# Mutating an antibody Fv against a Bacillus helix-turn-helix protein

A lone phenylalanine, the only one in the target, sits in a loop between helices rich in charged and polar side chains. That loop and its flanks form the site for this antibody Fv. The target is a helix-turn-helix domain-containing protein from the Bacillus cereus group.

Target sequence: MSKPVIKLRKVRIEKGFSQNELAKQAEVSQSHISEIESGIKNVGVEVLIKLATVLGVQITDLIGEEEEEEKDDLAE

Starting design: VH: QVQLVQSGAEVKKPGSSVKVSCKASGGTFRDYIVSWVRQAPGQGLEWMGGINLVIDTTNYAQKFQGRVTITADESTSTAYMELSSLRSEDTAVYYCARKGITDDDDDDDYDVWGQGTLVTVSS VL: AIRMTQSPSSVSASVGDRVTITCRASQGILKFLAWYQQKPGRAPKLLISTASTLQSGVPSRFSGGGSGRGFTLTISSLQLEDFATYYCQQTLSPLWTFGQGTKVEIK

In silico complex, binder last:
């Protein structure tokens, strides 16, 4: 079972936003966007709603699954 | 200081192709979208397509789908737009433009335009 | 594709006048709208990004507003150098589209 991850950077870049532009529109700091995108900081539901709204996507578009490597194929 | 320098004016016959170049100078070839916009004499701006250099995707306006190809060469910091099956209504000034999609807090929106390339299609 | 409709198509005004240009989108685009100025024989110049963010070096007499489907560009006191055609552009979709333009002429 994959654990959910935030794919904000992927969606932001697809929408053509710089981090600074997204931060201004979502009314959050650019450093907060950077921390979310690098996985350093968990994102709250309120912020996630703001980001999804600004990007014109659903919250579910910002949440993905992290694929785990299959160690069995690389057993040495 | 970044500049976009486009190739020179061209005169083409109907049915032929044109390839316009757009070279970035004075900067690095990095987190940008490069768009191509044309303007026929006395007309407005018309977006043709663009390339997202971060994810290597191209998007084309439906009107130009199948006739336009947009590419980039990172080693020369140059983007290209090729338009095929030229018609007289393709006579226009063709612009390239660049917009930043950066991961830092230093920049405002970064929108730089080339000088334009006149393409004249006549028999 | 998202259609952008500007009004008026042209305006004649005197130096010092307040000029307002309207841009409407065929669907909601949040604040993903830019305004450009173009003078004859020149490439367009970005004035305003994200509906209301004034670009560096653009005079403060320019302002932008709106969200969703309706947007405005306002020149609070028209100057001689403001003779130009103005375009709005949506940037929500990767398939960017421009409005048809508004020509500002000085009487």
């Amino acid at each position: 079972m994959s654990k959910p991850v935030i794919k904000l950077r992927k969606v932001r870049i697809e929408k053509g936003f710089s981090q600074n532009e997204l931060a201004k529109q979502a009314e959050v700091s650019q450093s907060h966007i950077s921390e979310i995108e690098s996985g350093i900081k968990n994102v709250g539901v309120e912020v996630l709603i703001k980001l999804a709204t600004v990007l014109g996507v659903q919250i579910t578009d910002l949440i993905g699954e992290e694929e785990e490597e299959e160690k069995d194929d690389l057993a040495e | 200081q970044v500049q976009l320098v486009q190739s020179g004016a061209e005169v083409k016959k109907p049915g032929s192709s044109v390839k316009v170049s757009c070279k970035a100078s004075g900067g690095t070839f990095r987190d940008y979208i490069v768009s191509w916009v044309r303007q026929a004499p006395g007309q407005g701006l018309e977006w043709m397509g663009g390339i997202n250099l971060v994810i290597d995707t191209t998007n084309y306006a439906q009107k130009f789908q199948g006739r336009v190809t947009i590419t980039a060469d990172e080693s020369t910091s140059t983007a290209y737009m090729e338009l095929s099956s030229l018609r007289s209504e393709d006579t226009a000034v063709y612009y390239c433009a660049r917009k930043g999609i950066t991961d830092d807090d230093d920049d405002d929106d970064y929108d730089v335009w080339g000088q334009g390339t006149l393409v004249t299609v006549s028999s | 594709a998202i259609r952008m409709t500007q009004s008026p198509s042209s305006v004649s005004a005197s130096v010092g006048d307040r000029v307002t240009i309207t841009c409407r989108a065929s669907q909601g685009i949040l604040k993903f709208l830019a305004w450009y100025q173009q003078k004859p024989g020149r490439a367009p110049k970005l004035l305003i990004s994200t509906a209301s963010t004034l670009q560096s070096g653009v005079p403060s007499r320019f302002s932008g507003g709106g969200s969703g489907r309706g947007f405005t560009l306002t020149i609070s006191s028209l100057q001689l150098e403001d003779f130009a055609t103005y375009y709005c552009q949506q940037t929500l979709s990767p398939l960017w589209t421009f409005g048809q333009g508004t020509k500002v002429e000085i009487k």

All structures here are predicted, and each change in binding is a model's assessment of those interfaces, not a measurement. H: and L: mark heavy and light chain residues, numbered sequentially along each chain, while unprefixed residues belong to the target. Each variant is built on and compared with the working design, the best one so far.

## 1. H:D105Y/L:L30Q

H:D105 in CDR-H3 rests against Q30, and L:L30 in CDR-L1 against V54. Predicted binding is reduced, and the complex cannot be placed with confidence. Glutamine may be too polar a partner for valine, or tyrosine too bulky beside Q30; the pair does not tell us which.

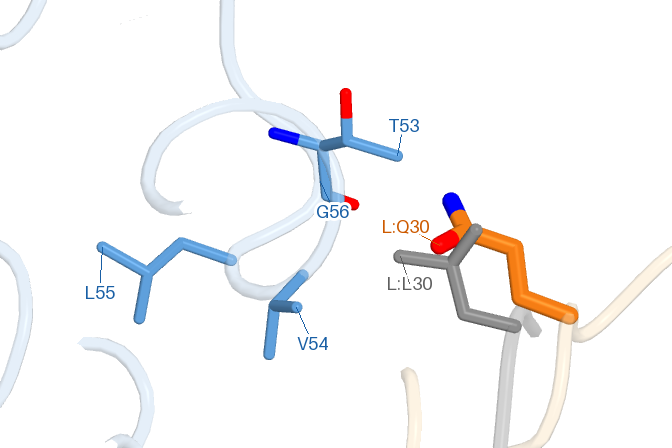
L:L30Q near target T53, V54 and L55, with the old side chain gray, the new one orange and target residues blue. Dashes in these pictures mark polar contacts in a single prediction; the text counts only contacts that most of the models share.

## 2. H:I101Y/L:T50R

H:I101 in CDR-H3 lies against the loop residues G16 and F17, while L:T50 in CDR-L2 contacts Q25. The result is a large predicted loss, with no dependable pose. Both replacements are much bigger, so crowding is plausible, and the arginine could also be repelled by nearby K24.

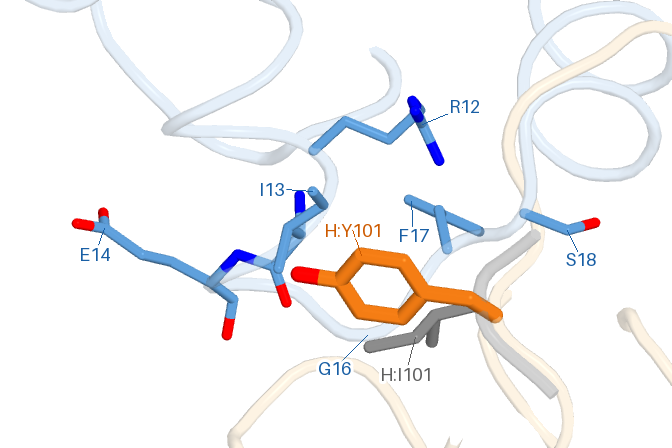
H:I101Y near G16, F17 and S18, with the variant overlaid on the earlier pose.

## 3. H:I55Y/L:L92F

H:I55 in CDR-H2 leans on E14, and L:L92 in CDR-L3 only grazes K15. This variant underperforms in silico, and its binding geometry is uncertain. Rigid rings may fit these spots less well than aliphatic side chains, though either mutation could be responsible.

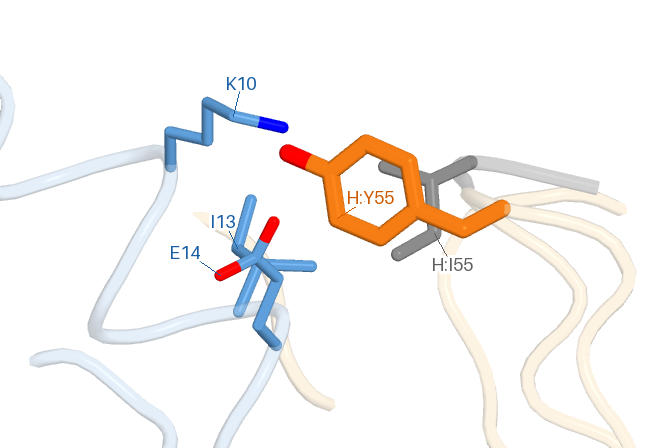
H:I55Y beside K10, I13 and E14.

## 4. H:D104N/L:P94K

H:D104 in CDR-H3 brushes Q19, N20 and Q30, whereas L:P94 in CDR-L3 has no persistent target contact. Predicted binding is improved, and both mutations enter the working design.

H:N104 still skims Q19 and Q30, L:K94 just reaches E14, and L:T50 picks up contact with K24. Removing a negative charge from the very acidic CDR-H3 and adding a positive one near E14 may both help, but their contributions cannot be separated.

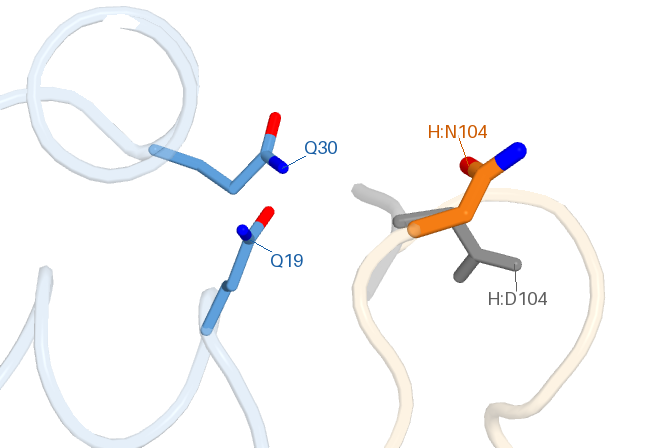
H:D104N next to Q19 and Q30.

## 5. H:T102N/L:T91S

H:T102 in CDR-H3 hydrogen bonds through its backbone to R12 and to the backbone of Q19. L:T91 in CDR-L3 lightly touches F17 and E21. Predicted binding is weaker, so neither mutation stays.

H:N102 keeps the R12 bond but loses the one to Q19, and L:T50 slips off K24. L:S91 is as peripheral as the threonine was. A side chain can influence where its own backbone lies, so threonine may help position CDR-H3, although the serine could also contribute to the loss.

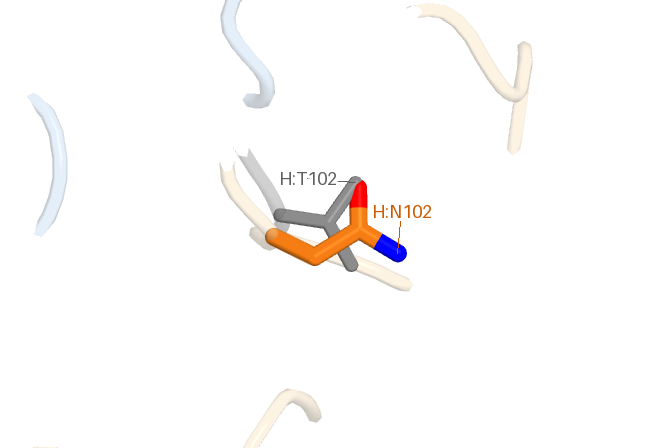
H:T102N, with no target residue near enough to draw.

## 6. H:K99Y

H:K99 in CDR-H3 forms a salt bridge with E21 and a hydrogen bond to the G16 backbone. Tyrosine here is predicted to be strongly deleterious, and no convincing complex emerges. The likely cost is that E21 loses its charged partner with nothing in this variant to compensate.

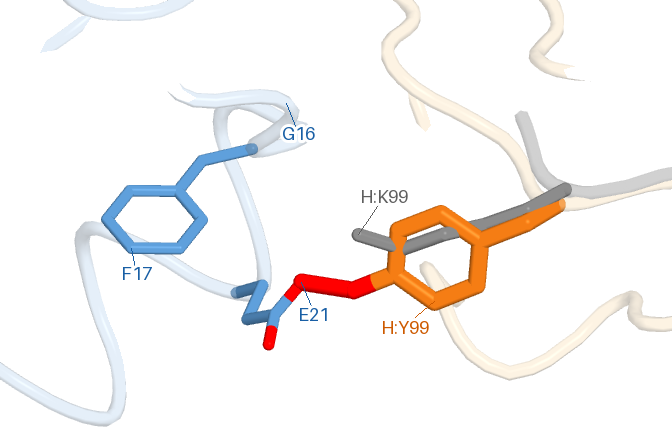
H:K99Y near G16, F17 and E21.

## 7. L:F32Y/L:T53I

L:F32 in CDR-L1 sits against F17, E21, Q25 and V54, and L:T53 in CDR-L2 hydrogen bonds to K24. The pair gives a predicted loss.

L:Y32 keeps F17 but otherwise shifts to target L55, contacting it and bonding to its backbone. L:I53 lies against K24 and Q25 without a hydrogen bond. L:T50 trades K24 for bonds and packing with Q25, while the H:I33 contact with G16 and the L:K31 backbone bond to Q25 disappear. The new bonds apparently do not repay this broad rearrangement.

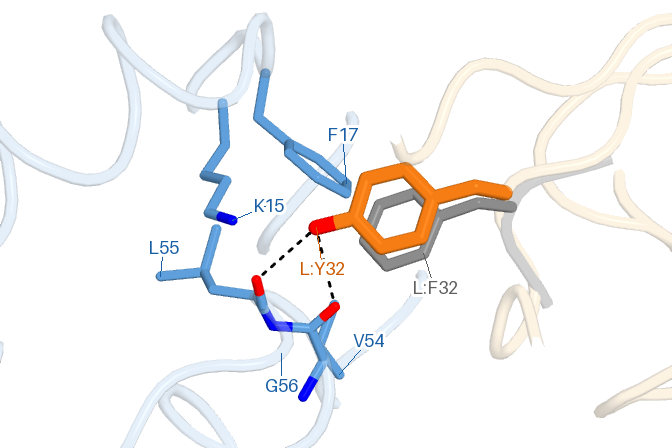
L:F32Y near F17, V54 and L55, with the old binder overlaid on the new pose.

## 8. H:T102I/L:T91Y

H:T102 makes its backbone bonds to R12 and Q19, and L:T91 sits at the fringe of F17 and E21. Predicted binding is sharply reduced, leaving no trustworthy pose. Isoleucine keeps threonine's branching but lacks its hydroxyl, which might unsettle the loop. With a large ring added at the same time, the cause stays open.

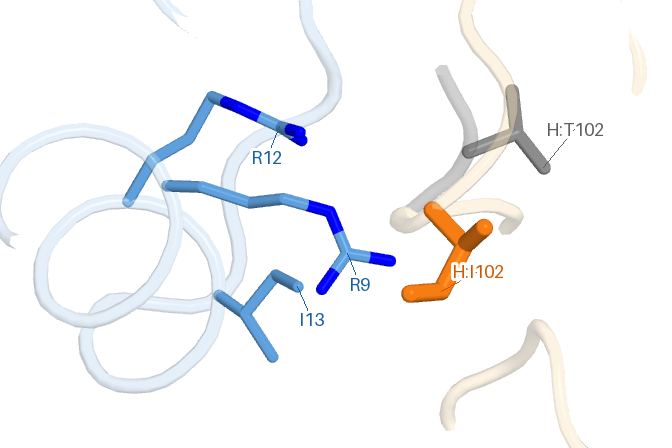
H:T102I near R9, R12 and I13.

## 9. H:K99Y/L:T91Y

H:K99 engages E21 and the G16 backbone, while L:T91 makes only glancing contact with F17 and E21. This combination outperforms the working design in silico and replaces it.

H:Y99 has no stable target contact, but L:Y91 lies against E21 and hydrogen bonds to it, and L:T50 gains a bond to E21 too. Variant 6 differs only in lacking L:T91Y, so that mutation is what rescues H:K99Y. Light chain hydroxyls seem to take over the lysine's job of satisfying the carboxylate. This also casts more suspicion on H:T102I in variant 8, though L:T91Y is never tested alone.

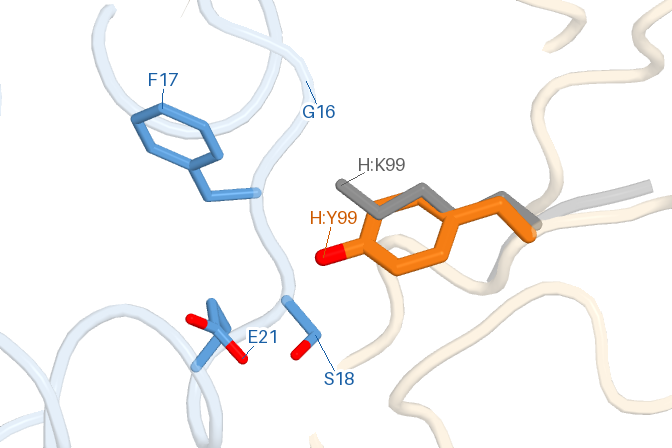
H:K99Y near G16, F17, S18 and E21.

## 10. H:I101L/L:L30G

H:I101 covers G16 and F17 and bonds to R12 through its backbone, while L:L30 contacts V54. Predicted binding is much weaker, and the model cannot settle on a pose. Leucine has isoleucine's volume but branches differently, and glycine removes the side chain facing V54, so either hydrophobic contact may suffer.

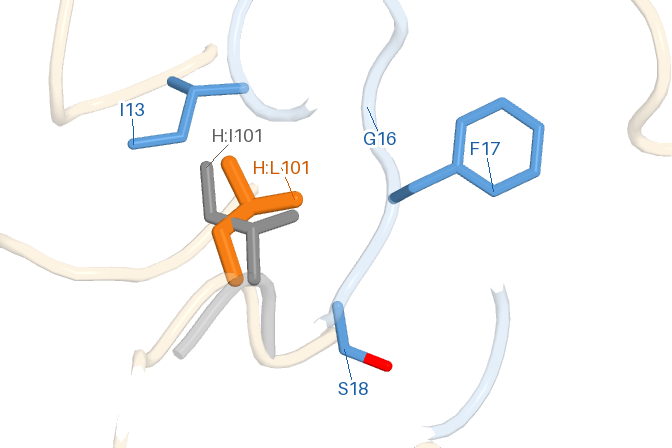
H:I101L against I13, G16, F17 and S18.

## 11. L:T50G/L:L92F

L:T50 hydrogen bonds to E21 and nestles against E21 and K24. L:L92 is at the edge of F17 and V54. Together the mutations are predicted to be deleterious.

L:G50 only brushes E21 and Q25, and L:F92 makes just a faint contact with F17. Losing the hydroxyl that serves E21 is the simplest explanation, although L:L92F also features in the predicted loss of variant 3.

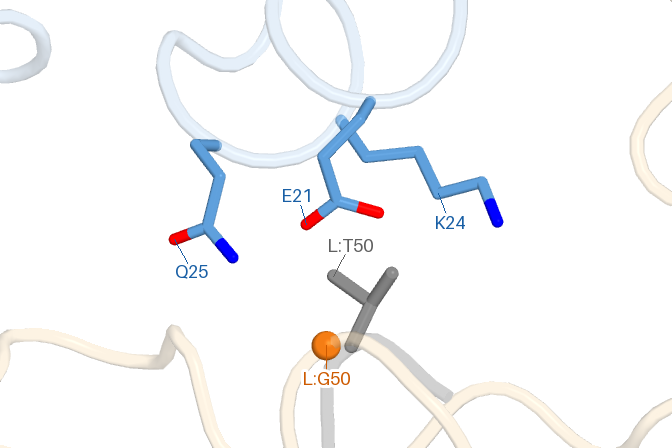
L:T50G near E21, K24 and Q25.

## 12. H:I101V

This mutation trims a single carbon from H:I101, the residue lying over G16 and F17 with its backbone bonded to R12. A large predicted loss follows, with no reliable placement of the Fv.

Here the effect belongs to this position alone. Because glycine has no side chain, a partner can pack right against the target backbone, and valine may be too short to fill that space. A need for a precise fit would also agree with variants 2 and 10.

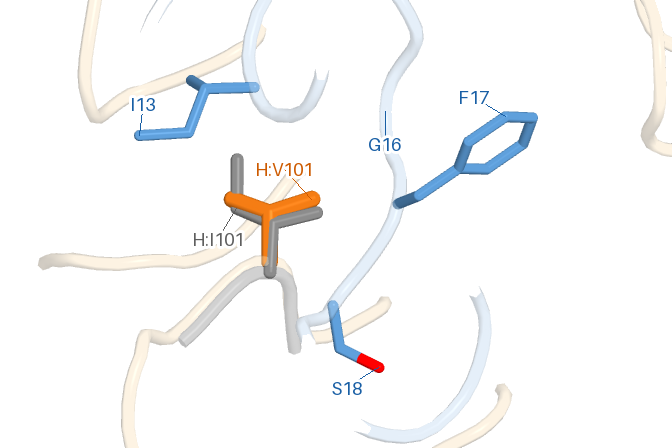
H:I101V beside I13, G16, F17 and S18.

## 13. H:N104I

H:N104 has only marginal contact with Q19, N20 and Q30. With isoleucine there, the design underperforms badly in silico.

H:I104 finds no lasting contact, and H:T102 loses its backbone bond to Q19, as position 102 does in variant 5. Aspartate and asparagine both suit tight turns that branched isoleucine often resists, so this position may matter mainly for the shape of CDR-H3.

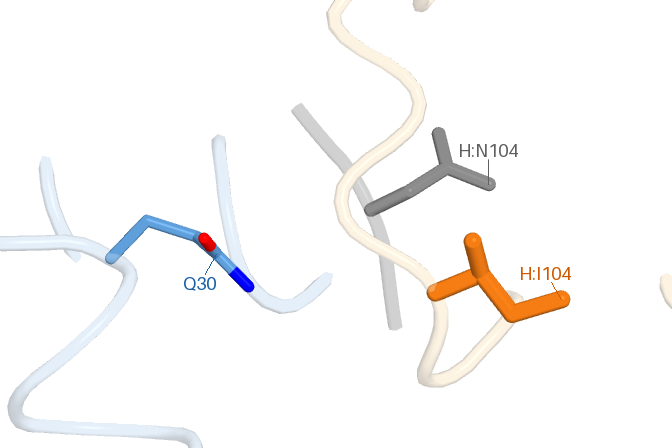
H:N104I near Q30.

## 14. H:Y110N

H:Y110, late in CDR-H3, makes no consistent contact with the target. Predicted binding is stronger, and the mutation is carried forward. H:N110 stays clear of the target too, so contacts do not explain the gain; an indirect effect on the loop is only a guess.

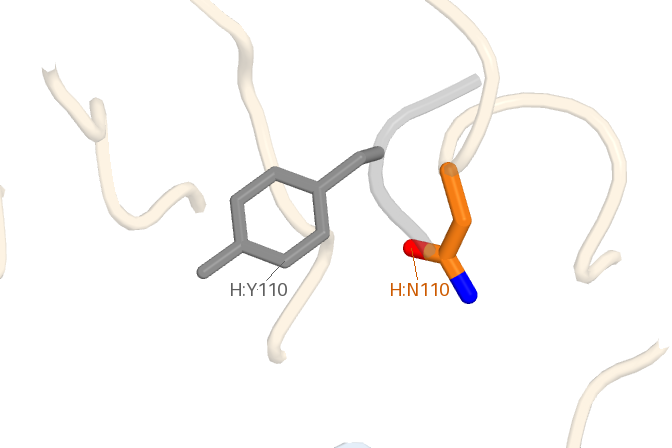
H:Y110N, with no target residue within drawing distance.

## 15. H:Y99L

In the working design, H:Y99 just grazes G16 and E21. Leucine brings a steep predicted loss and an unresolved pose. Such faint contacts hardly account for that. Perhaps the tyrosine supports neighboring binder residues, such as L:Y91, in a way leucine cannot.

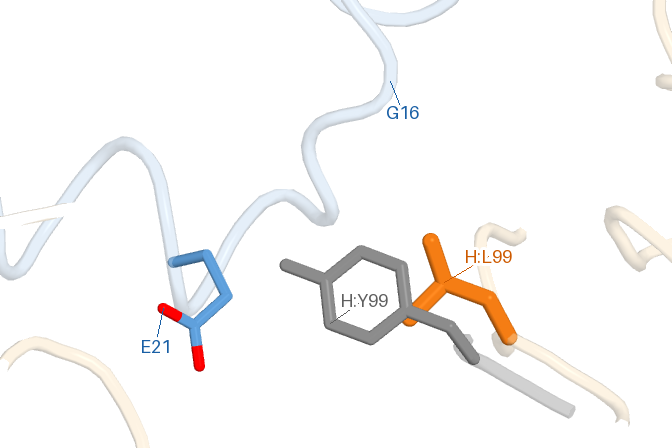
H:Y99L near G16 and E21.

## 16. H:D103Y/L:Y91H

H:D103 in CDR-H3 forms salt bridges with R9 and R12, despite lying close to the like-charged E37. L:Y91 packs against E21 and hydrogen bonds to it. Predicted binding is greatly reduced, with no credible docking geometry.

Tyrosine would relieve the E37 repulsion but forfeit the charge pairing, and the shorter histidine may not reach E21. Either could explain the result.

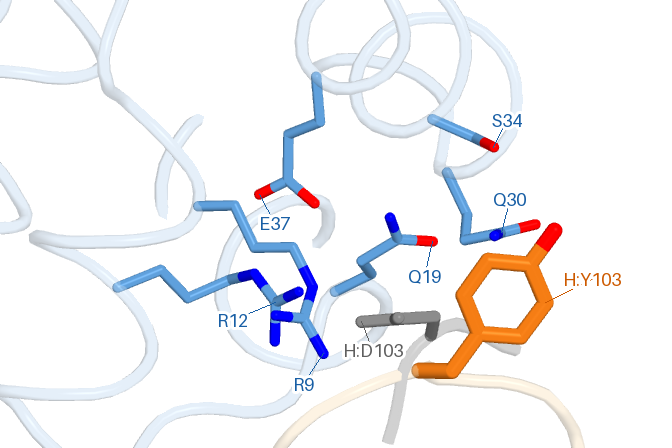
H:D103Y near R9, R12 and E37, with the variant superposed on the earlier pose.

## 17. H:Y99W/H:I101T

H:Y99 lightly touches G16 and E21, and H:I101 sits on G16 and F17. The variant is predicted to be highly deleterious, and its pose is not well defined. Threonine is valine-sized and more polar, so variant 12 makes it a natural suspect, but the larger tryptophan may also crowd the loop.

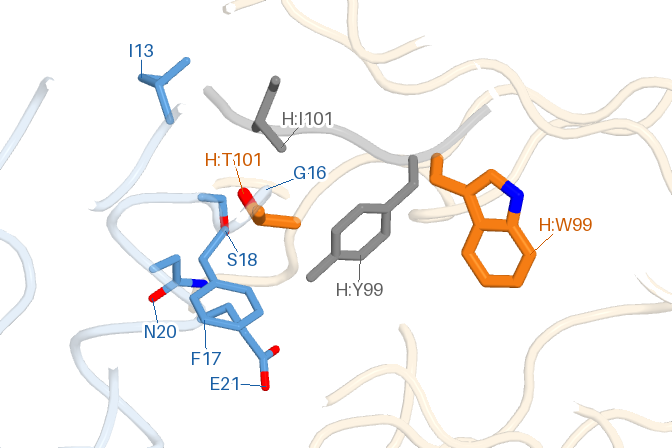
H:Y99W/H:I101T near G16, F17 and E21, with the variant laid over the earlier pose.

## 18. H:N52S/L:L92N

H:N52 in CDR-H2 hydrogen bonds to the I13 backbone, while L:L92 skirts F17 and V54. Predicted binding is far weaker, and the Fv has no clear placement. Serine may be too short to keep the bond, and asparagine adds polarity beside a hydrophobic patch. The two effects are not separated.

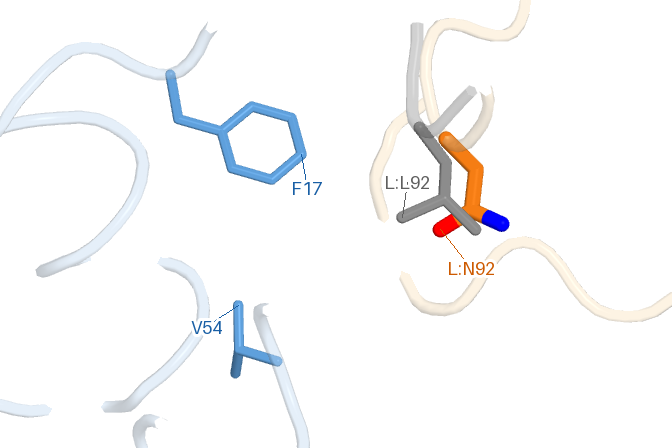
L:L92N near F17 and V54, with the variant overlaid on the earlier pose.

## The resulting design

The best design overall is variant 14, which carries H:K99Y/H:D104N/H:Y110N/L:T91Y/L:P94K. Its predicted binding is much stronger than that of the starting design, and its interface is modelled with confidence.

Final design: VH: QVQLVQSGAEVKKPGSSVKVSCKASGGTFRDYIVSWVRQAPGQGLEWMGGINLVIDTTNYAQKFQGRVTITADESTSTAYMELSSLRSEDTAVYYCARYGITDNDDDDDNDVWGQGTLVTVSS VL: AIRMTQSPSSVSASVGDRVTITCRASQGILKFLAWYQQKPGRAPKLLISTASTLQSGVPSRFSGGGSGRGFTLTISSLQLEDFATYYCQQYLSKLWTFGQGTKVEIK

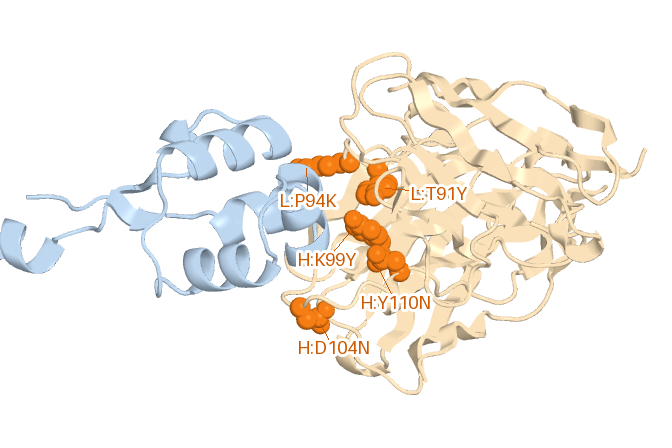
The final complex, with the target pale blue, the binder pale orange and side chains that differ from the start as orange spheres.

## What this target wants from a binder

The predictions favor closely fitted hydrophobic side chains around G16, F17 and V54. Isoleucine at H:101 is the clearest case, since even valine brings a large predicted loss. L:F32 and L:L30 cover the F17 and V54 patch, though the evidence for keeping them comes from paired mutations. H:I33, H:V54 and H:I55 extend the packing to G16, I13 and E14.

Around that center, the modelled interface pairs polar groups carefully. E21 takes hydroxyls from L:Y91 and L:T50, with tyrosine preferred over leucine at H:99. An aspartate at H:103 meets R9 and R12, and H:N52 reaches the I13 backbone. H:D107, never mutated here, bonds to N20 and forms a salt bridge with K24.

The predictions also favor threonine at H:102 and asparagine at H:104, which accompany the backbone bond to Q19, and asparagine over tyrosine at H:110. They argue against reshaping H:I101, putting isoleucine at H:104, or removing a partner of E21 without supplying another. Light contact is no guarantee that a position is free to change, and a mutation that is costly alone can look quite different beside the right neighbor.